# A minibinder against an HhH-GPD domain-containing protein

The starting design, an 87-residue minibinder, sits on an HhH-GPD domain-containing protein from unclassified Candidatus Micrarchaeota. All structures and effects on binding described here are computed, not measured.

Target sequence: MKSAGLRKDFARVCSLLQRRFGSRQVFFGPKVGNPLDLLVATILSQNTSDANSSRAFAELKKRFPRWEQVIEASESQVVSTIKSGGLANLKARRIKQVLSEVERKAGALNLDCLEQMTAQSAREWLTEIKGIGPKTAAVVLAFGLGKHAMPLDTHCRRVLDRLGLVQRRMPDAKAHALVEELVEDKMKGACHSNLILLGRIVCKPVKPRCEECPLKTVCPLGSKRGTAV

Starting design: RRRRRRARRFLRFLQRELSNPKKRRRFVKFLNNPRGMIRFVEELRDFARFATPEERRQLRSLFLQLAPPGNNPSLRFIVDFFFFDDQ

Predicted starting complex, target first:
Amino acid sequence: MKSAGLRKDFARVCSLLQRRFGSRQVFFGPKVGNPLDLLVATILSQNTSDANSSRAFAELKKRFPRWEQVIEASESQVVSTIKSGGLANLKARRIKQVLSEVERKAGALNLDCLEQMTAQSAREWLTEIKGIGPKTAAVVLAFGLGKHAMPLDTHCRRVLDRLGLVQRRMPDAKAHALVEELVEDKMKGACHSNLILLGRIVCKPVKPRCEECPLKTVCPLGSKRGTAV
Amino acid sequence: RRRRRRARRFLRFLQRELSNPKKRRRFVKFLNNPRGMIRFVEELRDFARFATPEERRQLRSLFLQLAPPGNNPSLRFIVDFFFFDDQ
């Protein structure tokens, strides 16, 4: 499908969702005060429950009030601090690596240098750091730096795959690049949030409620879907 | 405006429907029906857009009583979705 047709399809989907669910941009991730804190909290939130990751972040900040202290600490000290959050060995290594790379690239342990960059340049800057993927970068851009970005979580990916707009096998980097290009900036925030809402209450992983879906008129699986998936 | 009167009626309706444990259970059962849930989301969208800040806080407070953390996560998610800014 050509870009112009796909851009129109995205615009129609985002518009239909906005008519049904509203124009809110809502962040369902960690509620923290600055972009670097958000980056670390987002790493901790991967593949675990909100309760576990919130607890792990709180313990990390309590034990190490400054991020320099995490860089200086042994990996085992960080592991023991975040153990309640799950995958502690992997996450501790990733956090220390990411913090060290931020300090090296920015010349400081903060992300202030990104505020003056375009969304694309800031995205590239973040994703060059090993351990920061396209979704994590989109989260930090959208909710840490107030830039127009569209993170694609599991609900977004499922809904967009079922719509035939972003296949589930599409690499995450390509999927994010596609929506960043094709979804208008003014629609990104609400469309992101509404895709998540749709995925949680209608377009569920198992037994989607296609008869109630606001997208059934444009979805290949819409009114004809009669079986659980 | 007419939409603002509807928002006030919706709040009063929910205050009554959530006034005791028997009515609350009946309301939760209604929301377990997919049509009921979608209808509820549509009413919340309109309420969130047209309600006063005080009415939004009152409704959020009612639903926090109905869906404490770890209980009825779908309802909790929807309430957070529409009233995130009222925290």

The binder's helix 3 runs from target R209 and E212, past I201, to R20 and F21. Its helix 5 lays F77, I78 and F81 on a largely hydrophobic surface that includes target V26, F28, L197 and I201. The tail reaches target R24 and K31. Each candidate derives from the working design, the best so far, and is compared with it.

## R to E at position 45

Binder R45, in helix 3, hydrogen-bonds to the backbone of target R19 and R20 and lies against R20, F21 and G22. With glutamate, the modelled interface deteriorates, and no reliable pose emerges. Despite the nearby arginines, a carboxylate probably suits this helix end poorly, since it would face backbone carbonyl oxygens. R45 stays.

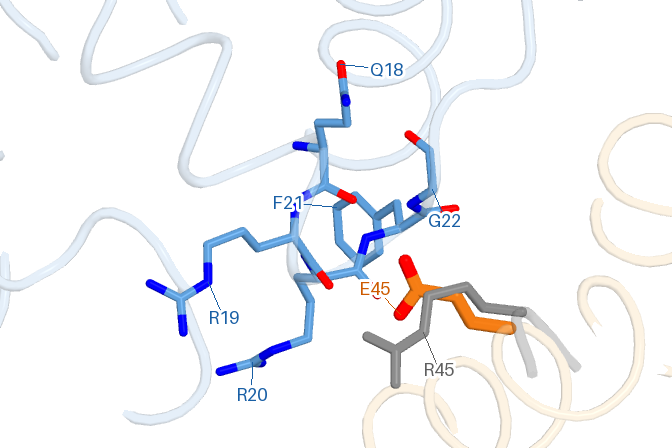
R to E at position 45 overlaid near target R19 to G22, with the old side chain gray, the new one orange and target residues blue. Here and below, any dashes link polar atoms that lie close in one sampled model; the text counts only contacts that most of the models share.

## F to A at position 81

Binder F81, in helix 5, rests on target V26, F28, S193 and L197. Alanine makes the modelled interface deteriorate sharply, leaving the binder's placement uncertain. A methyl group presumably cannot fill the space the ring occupied, and F81 is kept.

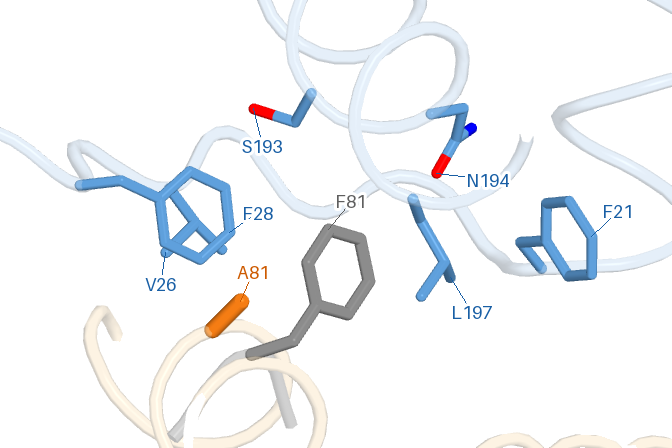
F to A at position 81 overlaid near target V26, F28 and L197.

## R to E at position 35, E to D at 42, R to Y at 56, F to M at 81

Binder R35 touches target E212, E42 forms a salt bridge with target R20, R56 lies near the like charge of target R24, and F81 covers the hydrophobic patch. The modelled interface deteriorates greatly, and the candidate, lacking a dependable pose, is dropped. Ring loss, a shorter acid and repulsion from E212 could each contribute.

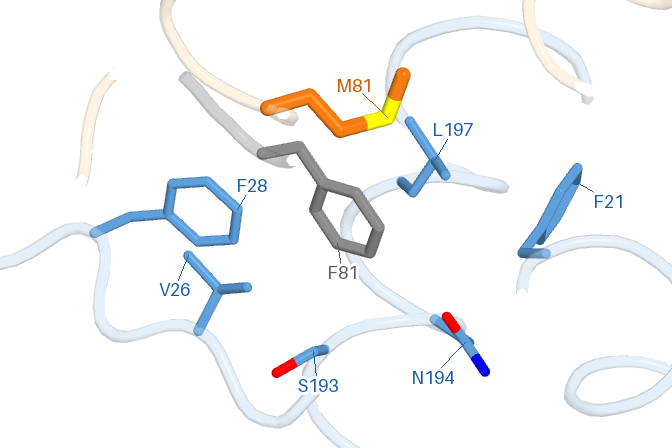
F to M at position 81 overlaid near target V26, F28 and L197.

## F to S at position 84

Binder F84, in the tail, leans on target V26 and K31. The modelled interface improves with serine, and this becomes the working design. S84 only grazes target R24 and V26, so its contacts do not explain the gain. A small polar residue may let the tail settle more easily.

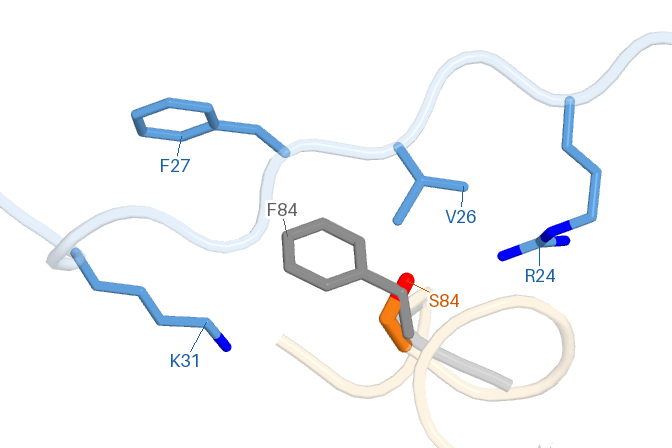
F to S at position 84, with target R24, V26 and K31.

## M to F at position 37, F to P at 77, F to L at 81, F to Y at 82

Binder M37 contacts target I201, and F77 lies on target F28, I196, L197 and R200. F81 holds its patch and now makes a backbone hydrogen bond to target R24, while F82 brushes target F21 and R24. A large deterioration of the modelled interface follows, with no trustworthy pose, and nothing is retained. Losing two rings and putting proline into helix 5 are plausible causes, though neither is isolated.

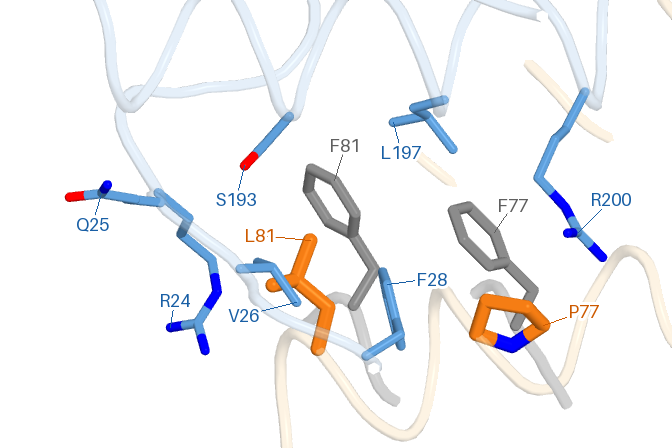
F to L at position 81 and F to P at 77 overlaid near target V26, F28, L197 and R200.

## R to H at position 35, M to F at 37, S to N at 84, D to E at 85

Binder R35 pairs with target E212, M37 meets target I201, and S84 and D85 skim target R24. Together these mutations make the modelled interface deteriorate severely, and they are discarded. No pose can be assigned with confidence. A rigid ring at 37 might crowd I201, but the cause is unresolved.

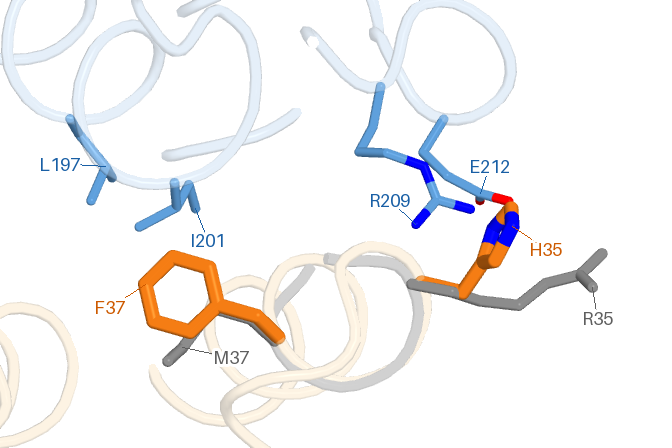
R to H at position 35 and M to F at 37 overlaid near target I201 and E212.

## S to D at position 74

Binder S74, in helix 5, has no lasting contact with the target. Aspartate improves the modelled interface and is carried forward. It forms salt bridges with target R200 and K204, although binder I38 loses its packing on target V202. The gain likely comes from placing a negative charge beside basic residues at the edge of the hydrophobic surface.

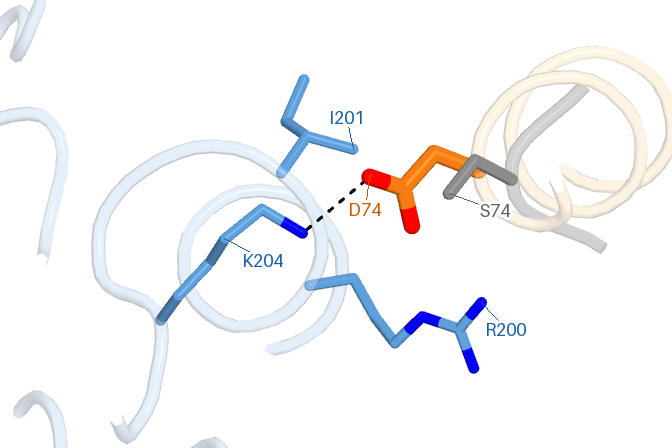
S to D at position 74, with target R200, I201 and K204.

## R to D at position 35, F to M at 77, S to A at 84, D to E at 86

Binder R35 touches target E212, and F77 covers target F28, I196, L197 and R200. S84 grazes target R24, V26 and K31, while D86 has no regular partner. The modelled interface deteriorates markedly and yields no credible pose, so the working design stands. An acid facing E212 and the loss of the flat ring at 77 are both suspects.

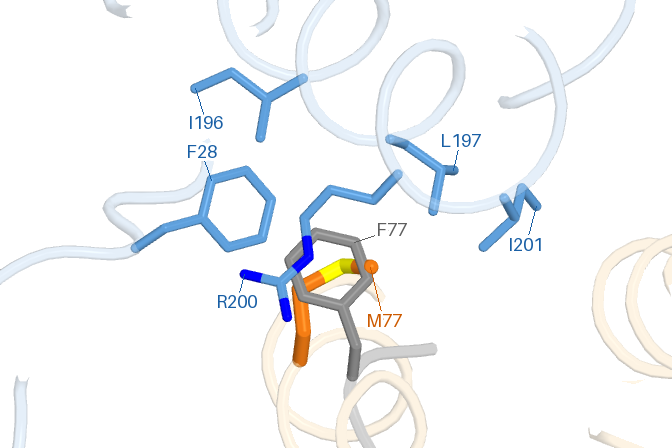
F to M at position 77 overlaid near target F28, I196, L197 and R200.

## R to N at position 45

Binder R45 still hydrogen-bonds to the backbone of target R19 and R20. With asparagine, the modelled interface is essentially unchanged, and the mutation is not adopted. N45 packs only against target F21, while binder I38 regains target V202. Arginine's hydrogen bonds thus seem dispensable, suggesting that the earlier glutamate suffered from its charge.

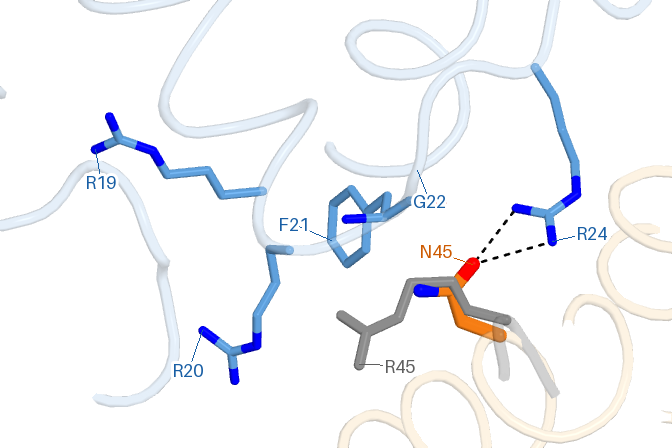
R to N at position 45, with target R19 to G22.

## P to D at position 34, R to M at 35, I to V at 38, D to N at 80

Binder P34 and R35 rest on target R209 and E212, respectively. I38 lightly touches target R20, I201, V202 and E212, and D80 brushes target V26. The modelled interface deteriorates steeply, and the candidate is rejected. The binder adopts a different pose, with D34 and V38 on target L90, D34 paired with target R93, and M35 and N80 making no steady contact. The new salt bridge apparently cannot make up for the original arrangement.

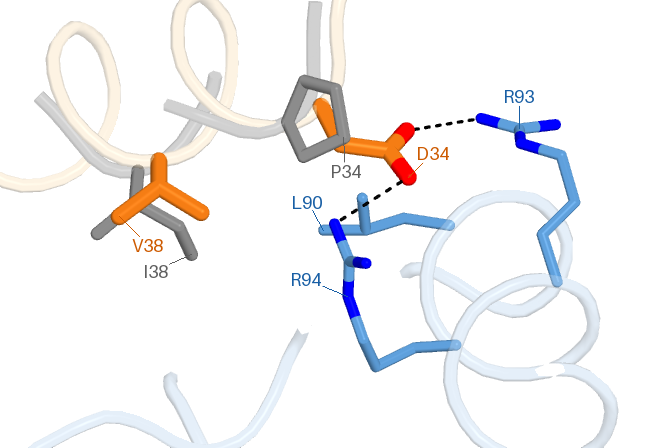
P to D at position 34 and I to V at 38 near target L90, R93 and R94, with the old binder overlaid on the new pose.

## F to Y at position 82

Binder F82, in helix 5, lies against target R24. Here the modelled interface improves, and tyrosine joins the working design. Y82 hydrogen-bonds to the backbone of target F21, makes a backbone hydrogen bond with R24, and packs on R24 and target L197, though binder F77 loses target I196. The hydroxyl probably anchors the ring while preserving aromatic packing. The earlier loss with this mutation therefore likely arose from its companions.

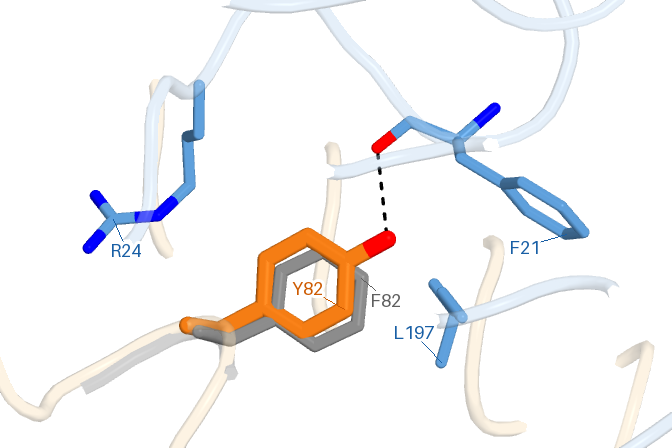
F to Y at position 82, with target F21, R24 and L197.

## R to H at position 35

Binder R35 forms a salt bridge with target E212. Histidine leaves the modelled interface about level, so arginine remains. H35 still touches E212, and binder I38 picks up target R20. The salt bridge appears to add little, and this mutation alone is unlikely to explain the earlier setback that included it.

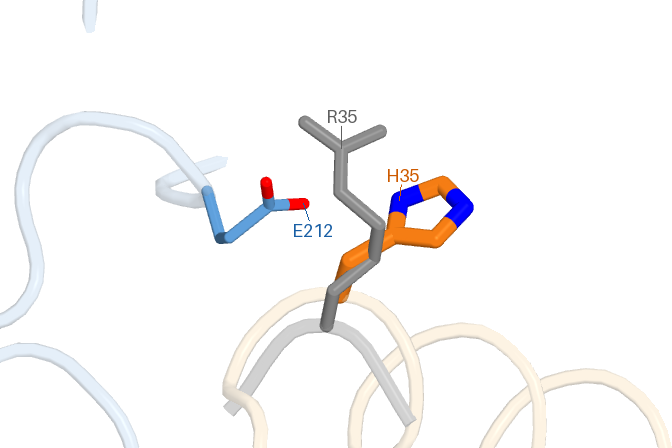
R to H at position 35, with target E212.

## P to Y at position 34, R to H at 56, D to A at 74, F to M at 83

Binder P34 touches target R209, while D74 packs on target I201 and pairs with K204. R56 and F83 lie near target R24. The modelled interface deteriorates heavily, without a well-defined pose, and the mutations are set aside. Removing the charge at 74 or adding bulk at 34 may matter, but their effects cannot be separated.

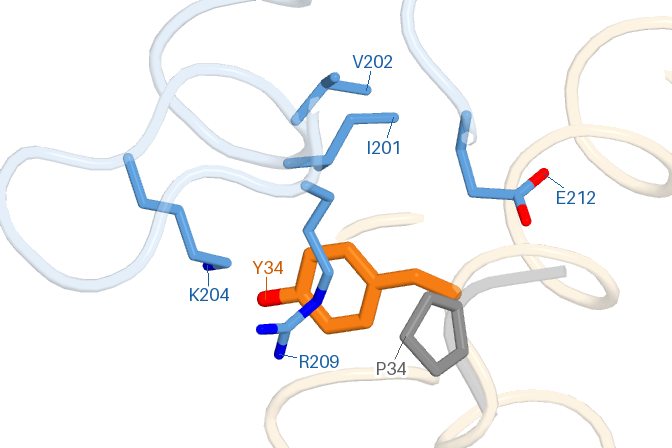
P to Y at position 34 overlaid near target I201, R209 and E212.

## N to R at position 32

Binder N32, in helix 2, makes no consistent target contact. The modelled interface scarcely changes with arginine, which is not kept. R32 just reaches target R209, and binder R35 loses its salt bridge to target E212. The position seems too peripheral to matter much.

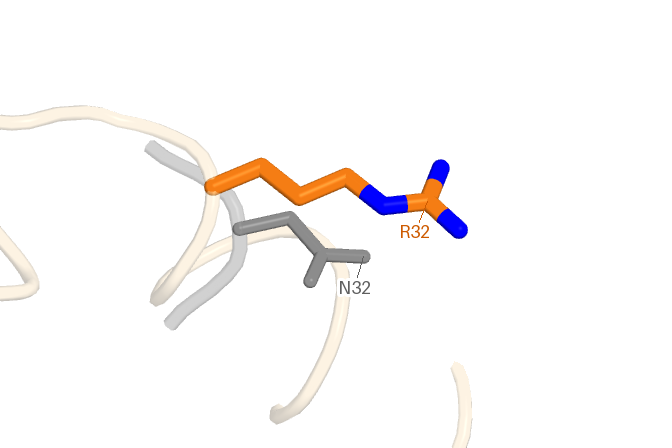
N to R at position 32, with no target residue close enough to draw.

## N to S at position 33

Binder N33, in the loop before helix 3, also lacks a target partner. With serine the modelled interface holds steady, and the working design stays as it is. S33 remains unengaged, which probably explains the tolerance. Elsewhere, binder M37 gains packing on target I201, and the bridge from binder R35 to target E212 disappears.

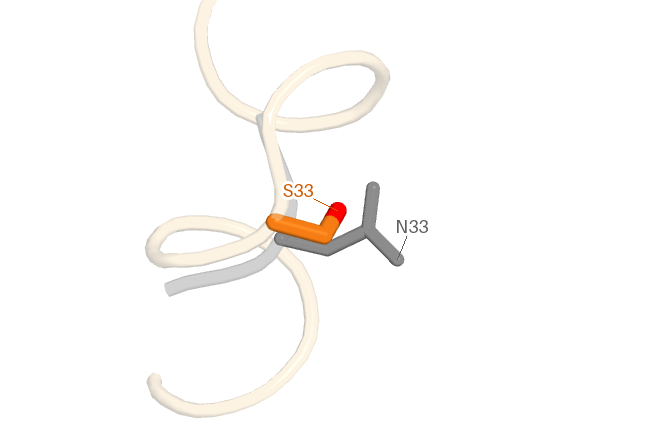
N to S at position 33, with no target residue close enough to draw.

## F to P at position 81

Binder F81 packs on target V26, F28, S193 and L197, and its backbone hydrogen-bonds to target R24. Proline brings a large deterioration of the modelled interface and leaves the pose undetermined, so phenylalanine stays. Like alanine, proline presumably leaves the patch uncovered, and it may also distort helix 5.

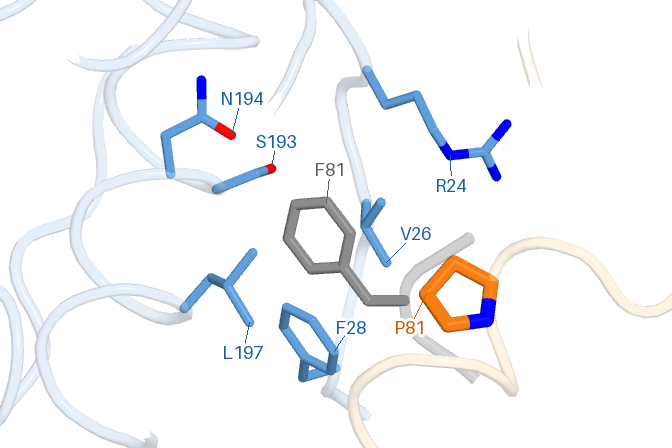
F to P at position 81 overlaid near target R24, V26, F28 and L197.

## N to S at position 33, P to A at 34, A to V at 48, P to E at 73

Binder N33 and A48 have no stable target contacts, P34 touches target R209, and P73 grazes target R200. The modelled interface improves, and all four mutations are retained. A34 meets target R209 and E212, V48 brushes target R24, E73 grazes R200, and S33 stays free. Binder S84 also gains a hydrogen bond to R24. Replacing prolines may relax helices 3 and 5, and glutamate may suit the basic surroundings, but no single mutation can be credited.

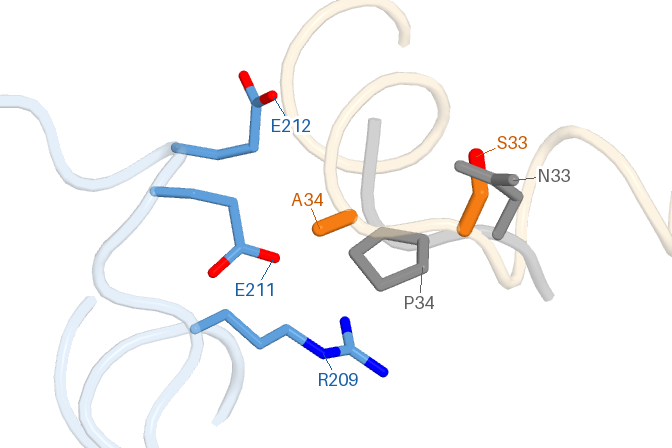
P to A at position 34 and N to S at 33, with target R209, E211 and E212.

## The final design and what the target favors

This last candidate is the best overall, with a confidently predicted interface far better than the starting one. It carries S33, A34, V48, E73, D74, Y82 and S84.

Final design: RRRRRRARRFLRFLQRELSNPKKRRRFVKFLNSARGMIRFVEELRDFVRFATPEERRQLRSLFLQLAPPGNNEDLRFIVDFYFSDDQ

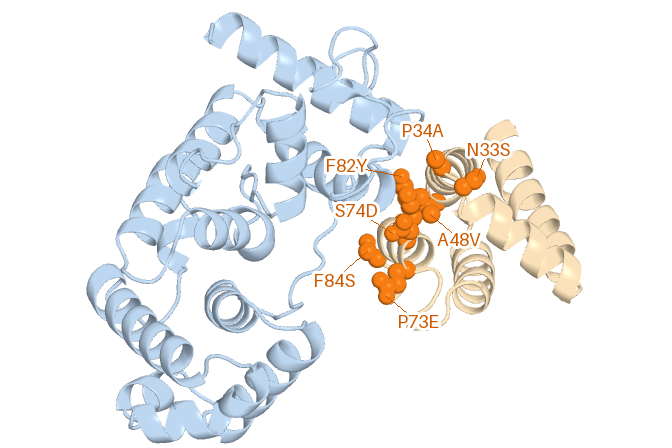
The final complex, with the target pale blue, the binder pale orange and side chains that differ from the start as orange spheres.

The predictions favor an aromatic core on binder helix 5. F81, over target V26, F28 and L197, has the clearest support. F77 appears to help, although it was only changed alongside other residues. Binder M37, V41 and I78 extend the nonpolar contact across target F21 and I201.

Around this core, the models prefer an acid at binder position 74 for target K204 and neighboring arginines, tyrosine at 82 for the backbone of target F21, and serine over phenylalanine at 84. Binder E42 and D85 pair with target R20 and R24, respectively, though neither was tested alone. Position 35 accepts arginine or histidine, and 45 accepts arginine or asparagine.

The predictions argue against alanine or proline at 81 and glutamate at 45. Altering several established contacts at once also fares consistently badly in the models.